# Designing a minibinder against pseudoazurin

A protein surface that mixes charged, polar and nonpolar groups poses a chemical problem: whatever a binder covers must give up its water, and needs a suitable partner in return. The site considered here, on pseudoazurin from Rhodobacterales, is such a surface, formed largely by loops. The binder is a 70-residue protein with three helices.

Target sequence: MKHLSKRGFLATGMAGLAALFASGPARASGDEHVVEMLNKSPDGNERQVFHPPVLKVAPGDTVRFAATDRGHNSASNSDMMPEGAEEWTGKINEEVEITFDVPGVYGYHCVPHRSAGMVGLILVGDVTEDQLAAAEGARQRGKARQRYEAYFEEARALS

Starting binder sequence: GEEEYEEMIKLFKEIVEVYKKRKGSEEFDEEEDLEDFEETFSKAAEQYKDELKNPELAKAVKEVYEEGFQ

Folding the sequences together gives this model.
Amino acid sequence: MKHLSKRGFLATGMAGLAALFASGPARASGDEHVVEMLNKSPDGNERQVFHPPVLKVAPGDTVRFAATDRGHNSASNSDMMPEGAEEWTGKINEEVEITFDVPGVYGYHCVPHRSAGMVGLILVGDVTEDQLAAAEGARQRGKARQRYEAYFEEARALS
Amino acid sequence: GEEEYEEMIKLFKEIVEVYKKRKGSEEFDEEEDLEDFEETFSKAAEQYKDELKNPELAKAVKEVYEEGFQ
Repeated sequence: MKHLSKRGFLATGMAGLAALFASGPARASGDEHVVEMLNKSPDGNERQVFHPPVLKVAPGDTVRFAATDRGHNSASNSDMMPEGAEEWTGKINEEVEITFDVPGVYGYHCVPHRSAGMVGLILVGDVTEDQLAAAEGARQRGKARQRYEAYFEEARALS
Repeated sequence: GEEEYEEMIKLFKEIVEVYKKRKGSEEFDEEEDLEDFEETFSKAAEQYKDELKNPELAKAVKEVYEEGFQ
């Protein structure tokens, strides 16, 4: 047993054998995923993309936005997030890591390239059509509008 | 440091270059694209507000902004 509990060691059925701890780091609770920030899509057909641009994760999972190509960042779309979710804004080239605890639909973008279509979606948990429709109703501009149309179609196929 | 200031200036220049590239495209919408450019530039400036307390950097960023209208 490698992972050690946090201070909240509420054992289920603890009775006798209490105390496990020899120490340790916080228990990892979810999976890690990578979204690459790229100048070009892997097939070469699109410029300024997140890859994958639509990602489904479980609550508690973490996404790292990898600076595979320079000149990009990741920032949450404040009007495309479930209530209670924490917003993020990375600096350029910063590989932010975001742990998603609140289920729902999350939109995000690269700040300098939003109107060039550098946007994405993360689906946390089993999202509903009402949640997808609410996020899809957010205002989009430039090439982001066309890309989000495709990405929401993709998101519905995964839901 | 000095490399961070260079990266910041590159960010502002890229925002302008995206806007100028869109101005040359058939997809350009004058009112919508200008609004997006100004909001994007303002958000970036807020992110670097401490660096922009330096008057020479602020002047450089202002000059970059103005290039979007040339």

All structures and binding outcomes described here come from computational prediction, and none is measured. Each step edits the parent, meaning the best design so far, and is judged against it.

## The charged contacts of helices 1 and 2

Step 1. What happens when E32L and E35K replace two glutamates on binder helix 2?

Result: The pair is predicted to be severely damaging, and the parent stays. In the parent, binder Glu32 forms a salt bridge with target Arg145 and rests against Arg141, while binder Glu35 pairs with target Arg139 and Arg141. The variant cannot be placed reliably on the target. Removing one negative charge and reversing another probably spoils the match to these arginines, though this step cannot divide the blame.

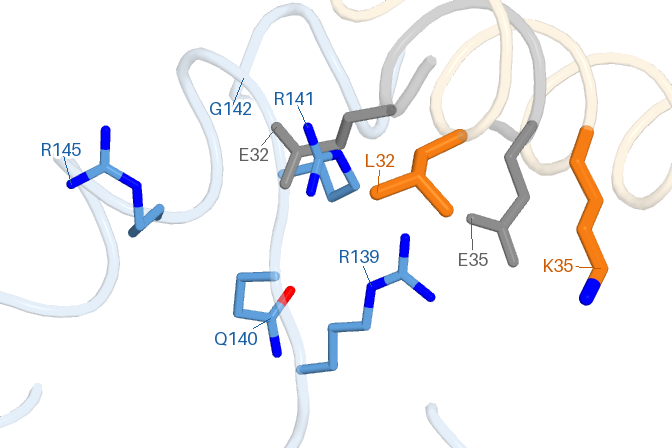
E32L and E35K near target Arg139, Arg141 and Arg145, with old side chains in gray, new ones in orange and target residues in blue. Each close-up shows one of several predicted models, with close polar atoms joined by dashes; the discussion ignores those that don't recur across predictions.

Step 2. How does the binder fare with E7Y and E14H on helix 1?

Result: It is a far poorer predicted binder, and both edits are dropped. Binder Glu7 has a salt bridge to target Arg70 and a hydrogen bond to Asn93. Binder Glu14 lies against target Pro112 and His113 and hydrogen bonds to the latter. The new rings may be unable to replace these interactions, but there is no dependable bound structure to show which matters.

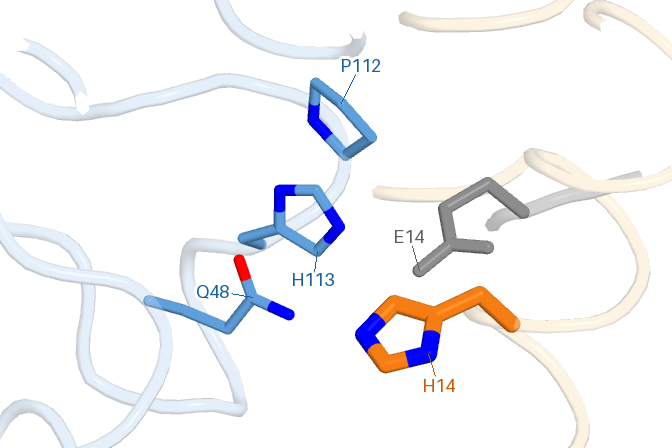
E14H beside target Gln48, Pro112 and His113.

Step 3. What follows from combining R22N on helix 1 with E35K?

Result: The combination is predicted to destabilize the complex greatly and is discarded. Binder Arg22 reaches target Ser115 and Gly142, which a shorter asparagine might not. No convincing binding mode emerges, however, and the charge reversal at position 35 could account for that alone.

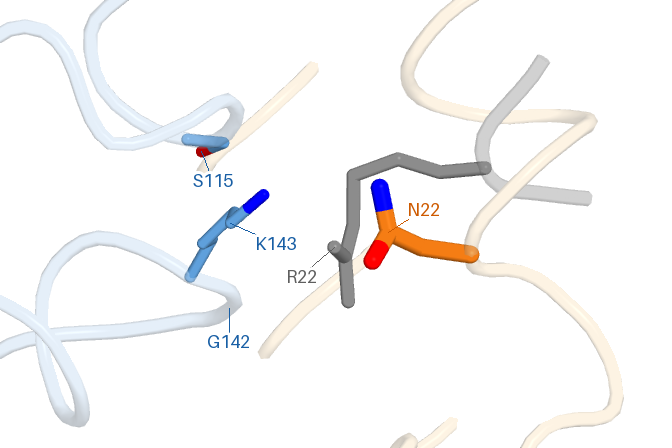
R22N near target Ser115, Gly142 and Lys143.

Step 4. What does E35K do by itself?

Result: This single edit is predicted to be strongly deleterious, so the parent is unchanged. The binder again finds no trustworthy placement. Lysine puts a positive charge where glutamate pairs with target Arg139 and Arg141, presumably turning attraction into repulsion. Because E35K is enough to cause a large loss, steps 1 and 3 say little about E32L or R22N.

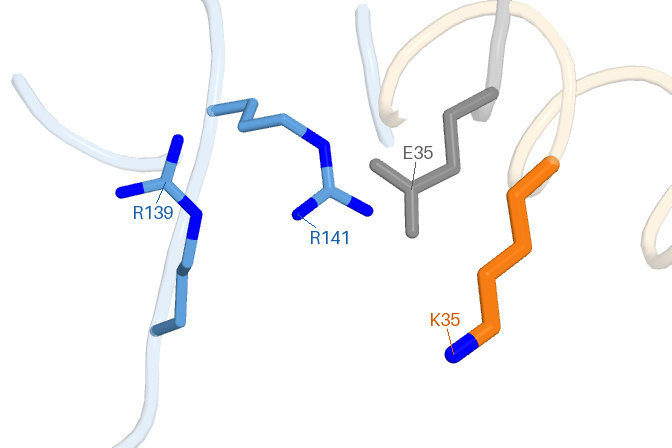
E35K beside target Arg139 and Arg141.

Step 5. How do E39I and E51S, further along helix 2, affect the design?

Result: The variant is expected to be a much weaker binder and is set aside. Binder Glu39 forms a salt bridge with target Arg141, whereas binder Glu51 only grazes target Lys91. Losing the salt bridge seems the likelier cause, but the edits are not separated and the variant's bound position is uncertain.

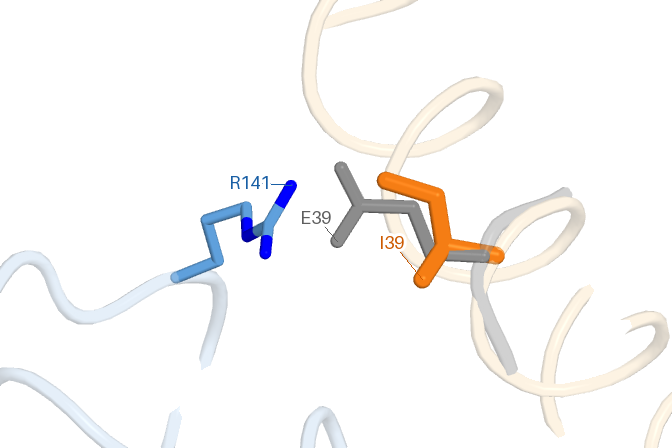
E39I near target Arg141, with the variant laid onto the parent's pose.

Step 6. What is the effect of E7L on helix 1?

Result: E7L is predicted to be highly advantageous, and the variant becomes the parent. The glutamate's bonds to target Arg70 and Asn93 disappear, and leucine only brushes those residues. Elsewhere, binder Leu11 gains contact with target Ile92, and binder Asp36 and Glu39 form salt bridges with target Arg139, while binder Glu32 and Glu35 lose interactions with target Arg141.

An exposed salt bridge can be worth little, since both partners are also well solvated when apart. Leucine also favors helices and may let this one settle against the nonpolar patch. Tyrosine at this position came with E14H, so step 2 offers no clean comparison.

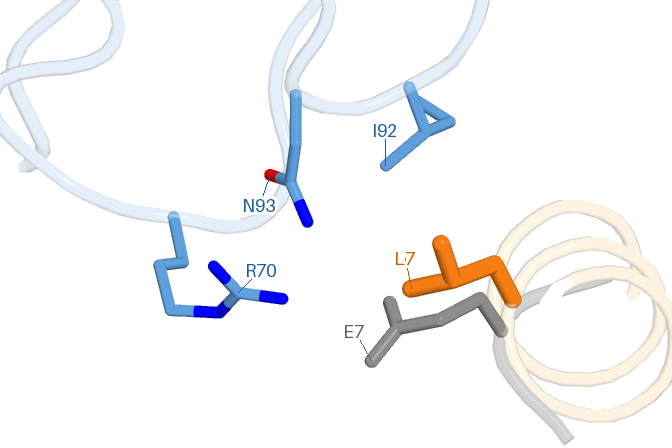
E7L near target Arg70, Ile92 and Asn93.

## The surface around target Ile92, Pro112 and Ala116

Step 7. What comes of I15L on helix 1 together with K43Y on helix 2?

Result: Together they are predicted to be very damaging, and neither is kept. Binder residue 15 touches target Pro112 as either isoleucine or leucine. Binder Lys43 hydrogen bonds to target His109, whereas the tyrosine bonds to target Asn73 and the Gly90 backbone and lies against Ile92, Val111 and Pro112. The binder shifts, however, losing the salt bridge from its Glu4 to target Lys91 and the contact of its Leu11 with target Ile92. The tyrosine's local gains may come at the expense of the overall fit.

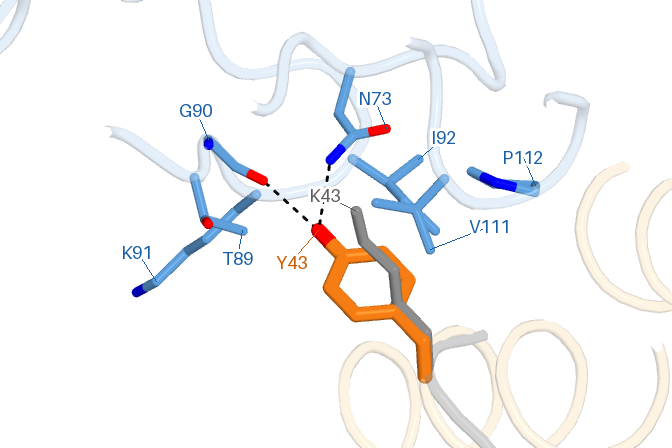
K43Y among target Asn73, Gly90, Ile92, Val111 and Pro112, with the parent laid onto the new pose.

Step 8. What if K43Y is paired with E39D instead?

Result: This pair is predicted to be neutral, and the parent is retained. The shorter binder Asp39 keeps the salt bridge to target Arg141 but not to Arg139, and binder Tyr43 now merely skims target Arg114. Tyrosine can therefore be accommodated at position 43 in this setting. That points to I15L, or its combination with tyrosine, as the trouble in step 7, without proving it.

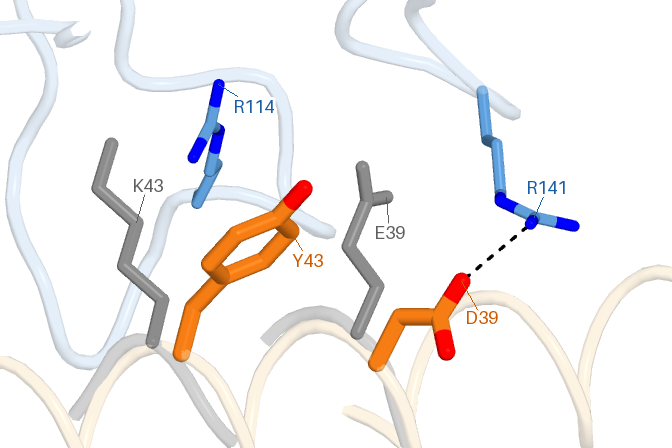
K43Y and E39D near target Arg114 and Arg141, with the parent laid onto the new pose.

Step 9. How does the complex respond to R22K on helix 1 and Q47M on helix 2?

Result: The edits are predicted to stabilize the complex, and both pass into the new parent. Binder Gln47 hydrogen bonds to the backbone of target Gly90, whereas methionine nestles against target Ile92 and Val111. Binder Lys22 retains only a faint contact with target Gly142. As the binder shifts, its Leu11 meets target Gly71 and its Val18 meets target Ala116, although its Glu4 parts from target Lys91. A flexible nonpolar side chain covering nonpolar surface is a plausible source of the gain, but neither edit is tested alone.

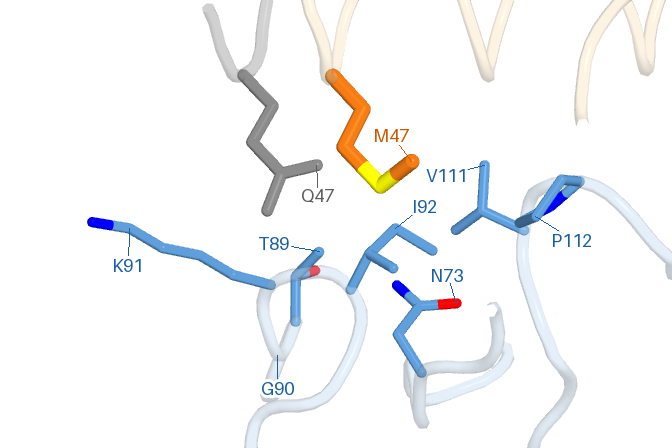
Q47M beside target Gly90, Ile92 and Val111.

Step 10. What do L11T and I15W, on neighboring turns of helix 1, do?

Result: They yield a far poorer predicted binder and are not adopted. In the parent, binder Leu11 covers target Gly71, Ile92 and Pro112, and binder Ile15 leans on the same proline. The variant has no reliable docked arrangement. Threonine may cover too little and tryptophan may demand too much room.

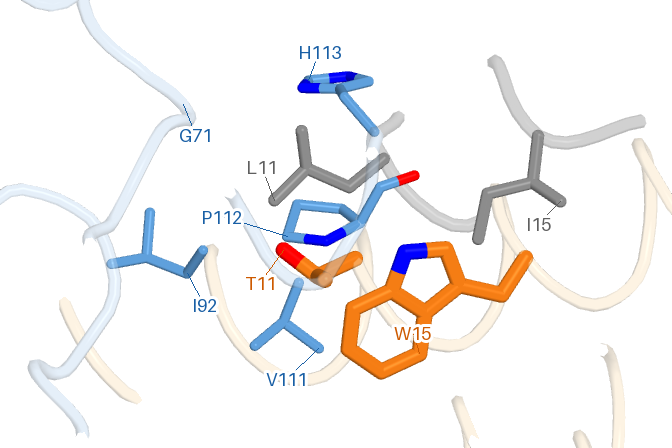
L11T and I15W near target Gly71, Ile92 and Pro112.

Step 11. How does V18Y, one turn further along, compare with the parent?

Result: A much weaker binder is expected, so valine stays. Binder Val18 contacts target Ala116. Tyrosine keeps that contact, extends over target Ser115 and hydrogen bonds to its backbone. Meanwhile binder Glu32 and Glu35 lose their hold on target Arg141, though binder Asp36 and Glu39 pair with target Arg139. The large ring may disturb the fit nearby, but a similar exchange of arginine contacts accompanies the gain in step 6, so the contacts do not fully explain the loss.

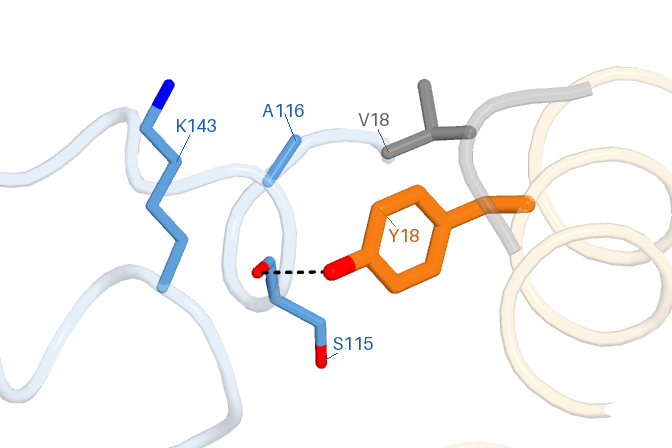
V18Y beside target Ser115, Ala116 and Lys143.

## Helix 2 and its surroundings

Step 12. What happens with T40H and M47N, both on helix 2?

Result: The pair is predicted to be highly deleterious and is rejected. Binder Thr40 fits against target Pro112 and Ser115 and hydrogen bonds to the serine, while binder Met47 covers target Ile92 and Val111. Histidine could crowd the first site, and asparagine is short and polar for the second. Both remain inferences, as the variant's placement is unresolved.

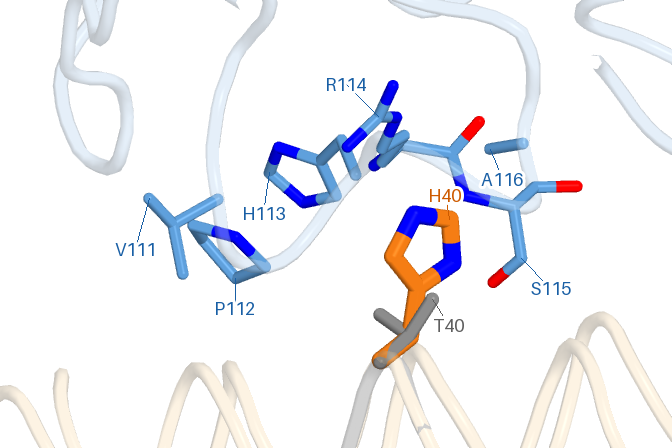
T40H near target Pro112 and Ser115, with the variant laid onto the parent's pose.

Step 13. What does E35Q do, exchanging an acid for an amide of similar size?

Result: The edit is predicted to destabilize the complex, and glutamate is kept. The salt bridges from binder Glu35 to target Arg139 and Arg141 give way to a glancing contact with Arg139. A new bridge from binder Asp36 to that arginine apparently does not compensate. Although step 4 has a different parent, the two suggest that charge is what counts here: removing it costs something, and reversing it costs more.

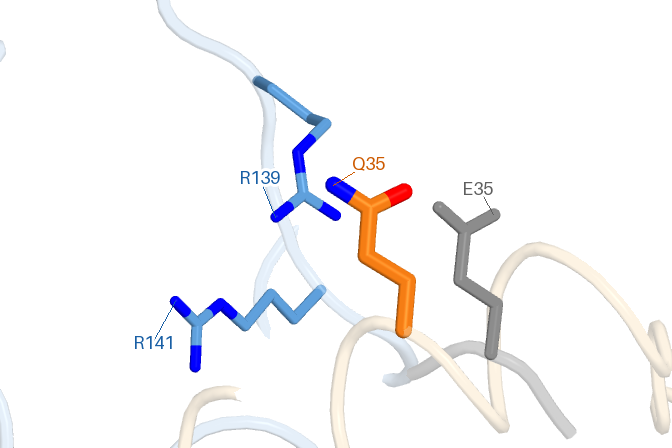
E35Q beside target Arg139 and Arg141.

Step 14. What is the effect of A45Y on helix 2 with E66K on helix 3?

Result: These edits are predicted to be severely damaging, and the parent stands. Neither position has a lasting contact with the target, before or after. Yet the binder moves, its Leu11 leaving target Gly71 and its Val18 leaving target Ala116. Direct contacts offer no explanation, though altered helix packing or a less negative overall charge might contribute.

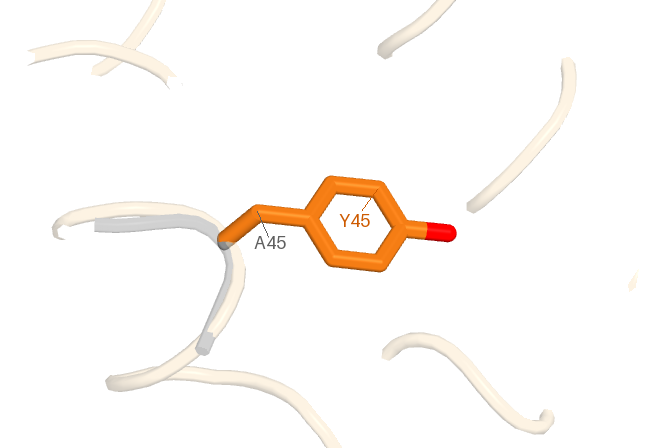
A45Y with the parent laid onto the new pose and no target residue close enough to draw.

Step 15. How do L11T on helix 1 and D36Q on helix 2 fare together?

Result: The variant is a much poorer predicted binder and goes no further. Binder Thr11 still meets target Ile92 and Pro112 but no longer reaches Gly71. Binder Gln36 touches target Ser115 and Arg141 as aspartate does, but without a negative charge. Nearby, binder Phe37 loses its contact with target Ser115, and binder Thr40 loses its hydrogen bond to it. Reduced nonpolar coverage, lost charge or both could be responsible.

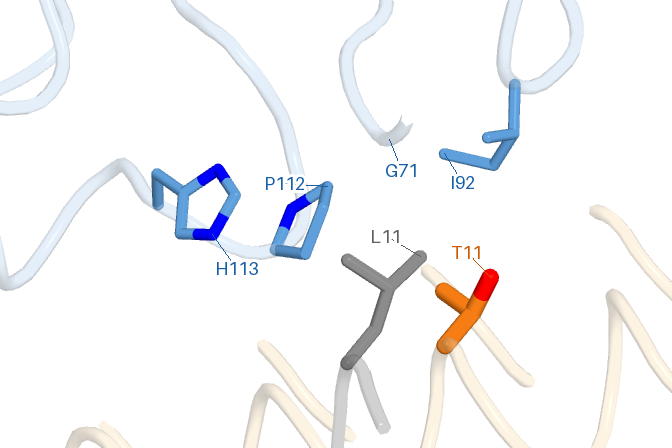
L11T near target Gly71, Ile92 and Pro112.

Step 16. What follows from D36T and T40K, on adjacent turns of helix 2?

Result: The pair is predicted to destabilize the complex greatly and is not kept. No credible bound arrangement is found. D36T removes an acid beside target Arg141, and T40K puts a long, positive side chain where threonine fits against target Pro112 and Ser115. Both charge and crowding are plausible causes.

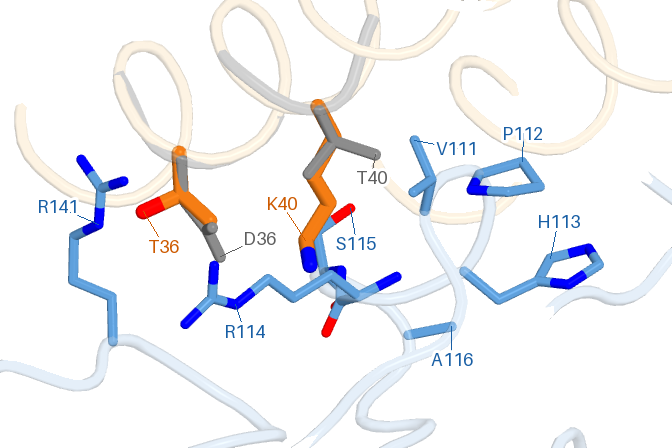
T40K and D36T near target Pro112, Ser115 and Arg141, with the variant laid onto the parent's pose.

## The whole interface

The best design is the one from step 9, carrying E7L, R22K and Q47M. It is a far better predicted binder than the starting design, and its interface is modelled with confidence.

Final binder sequence: GEEEYELMIKLFKEIVEVYKKKKGSEEFDEEEDLEDFEETFSKAAEMYKDELKNPELAKAVKEVYEEGFQ

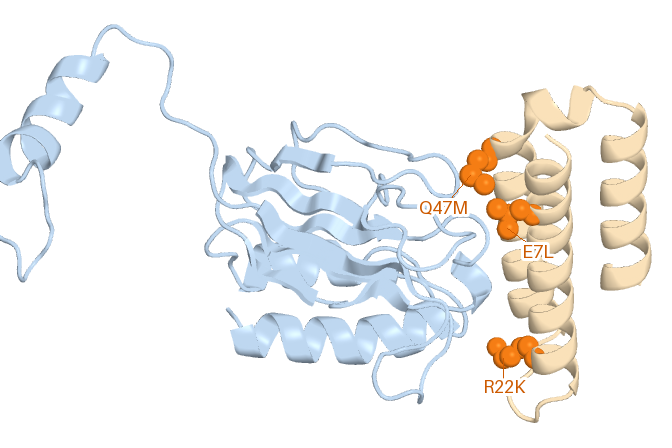
The final complex, with the target in pale blue, the binder in pale orange and side chains that differ from the start as orange spheres.

The predictions favor an acidic helix face opposite target Arg139, Arg141 and Arg145. The evidence is clearest for binder Glu35. Binder Glu32, Asp36 and Glu39 surround it, and aspartate at 39 is predicted to be tolerated alongside K43Y.

They also favor aliphatic side chains over the neighboring surface: binder Leu7 at target Gly71, binder Leu11 and Ile15 around target Pro112, binder Val18 at target Ala116, and binder Met47 on target Ile92 and Val111. Of the adopted edits, only E7L has its benefit isolated. Between the two regions, a small polar residue such as binder Thr40 appears to suit target Ser115.

The predictions argue against neutralizing or reversing the charge at binder position 35 and against tyrosine at 18. On the weaker evidence of paired edits, they also disfavor bulky residues at 15 and 40, a small polar one at 11, and loss of the acids at 36 and 39. Extra contacts made by one side chain appear worthwhile only when the rest of the interface still fits.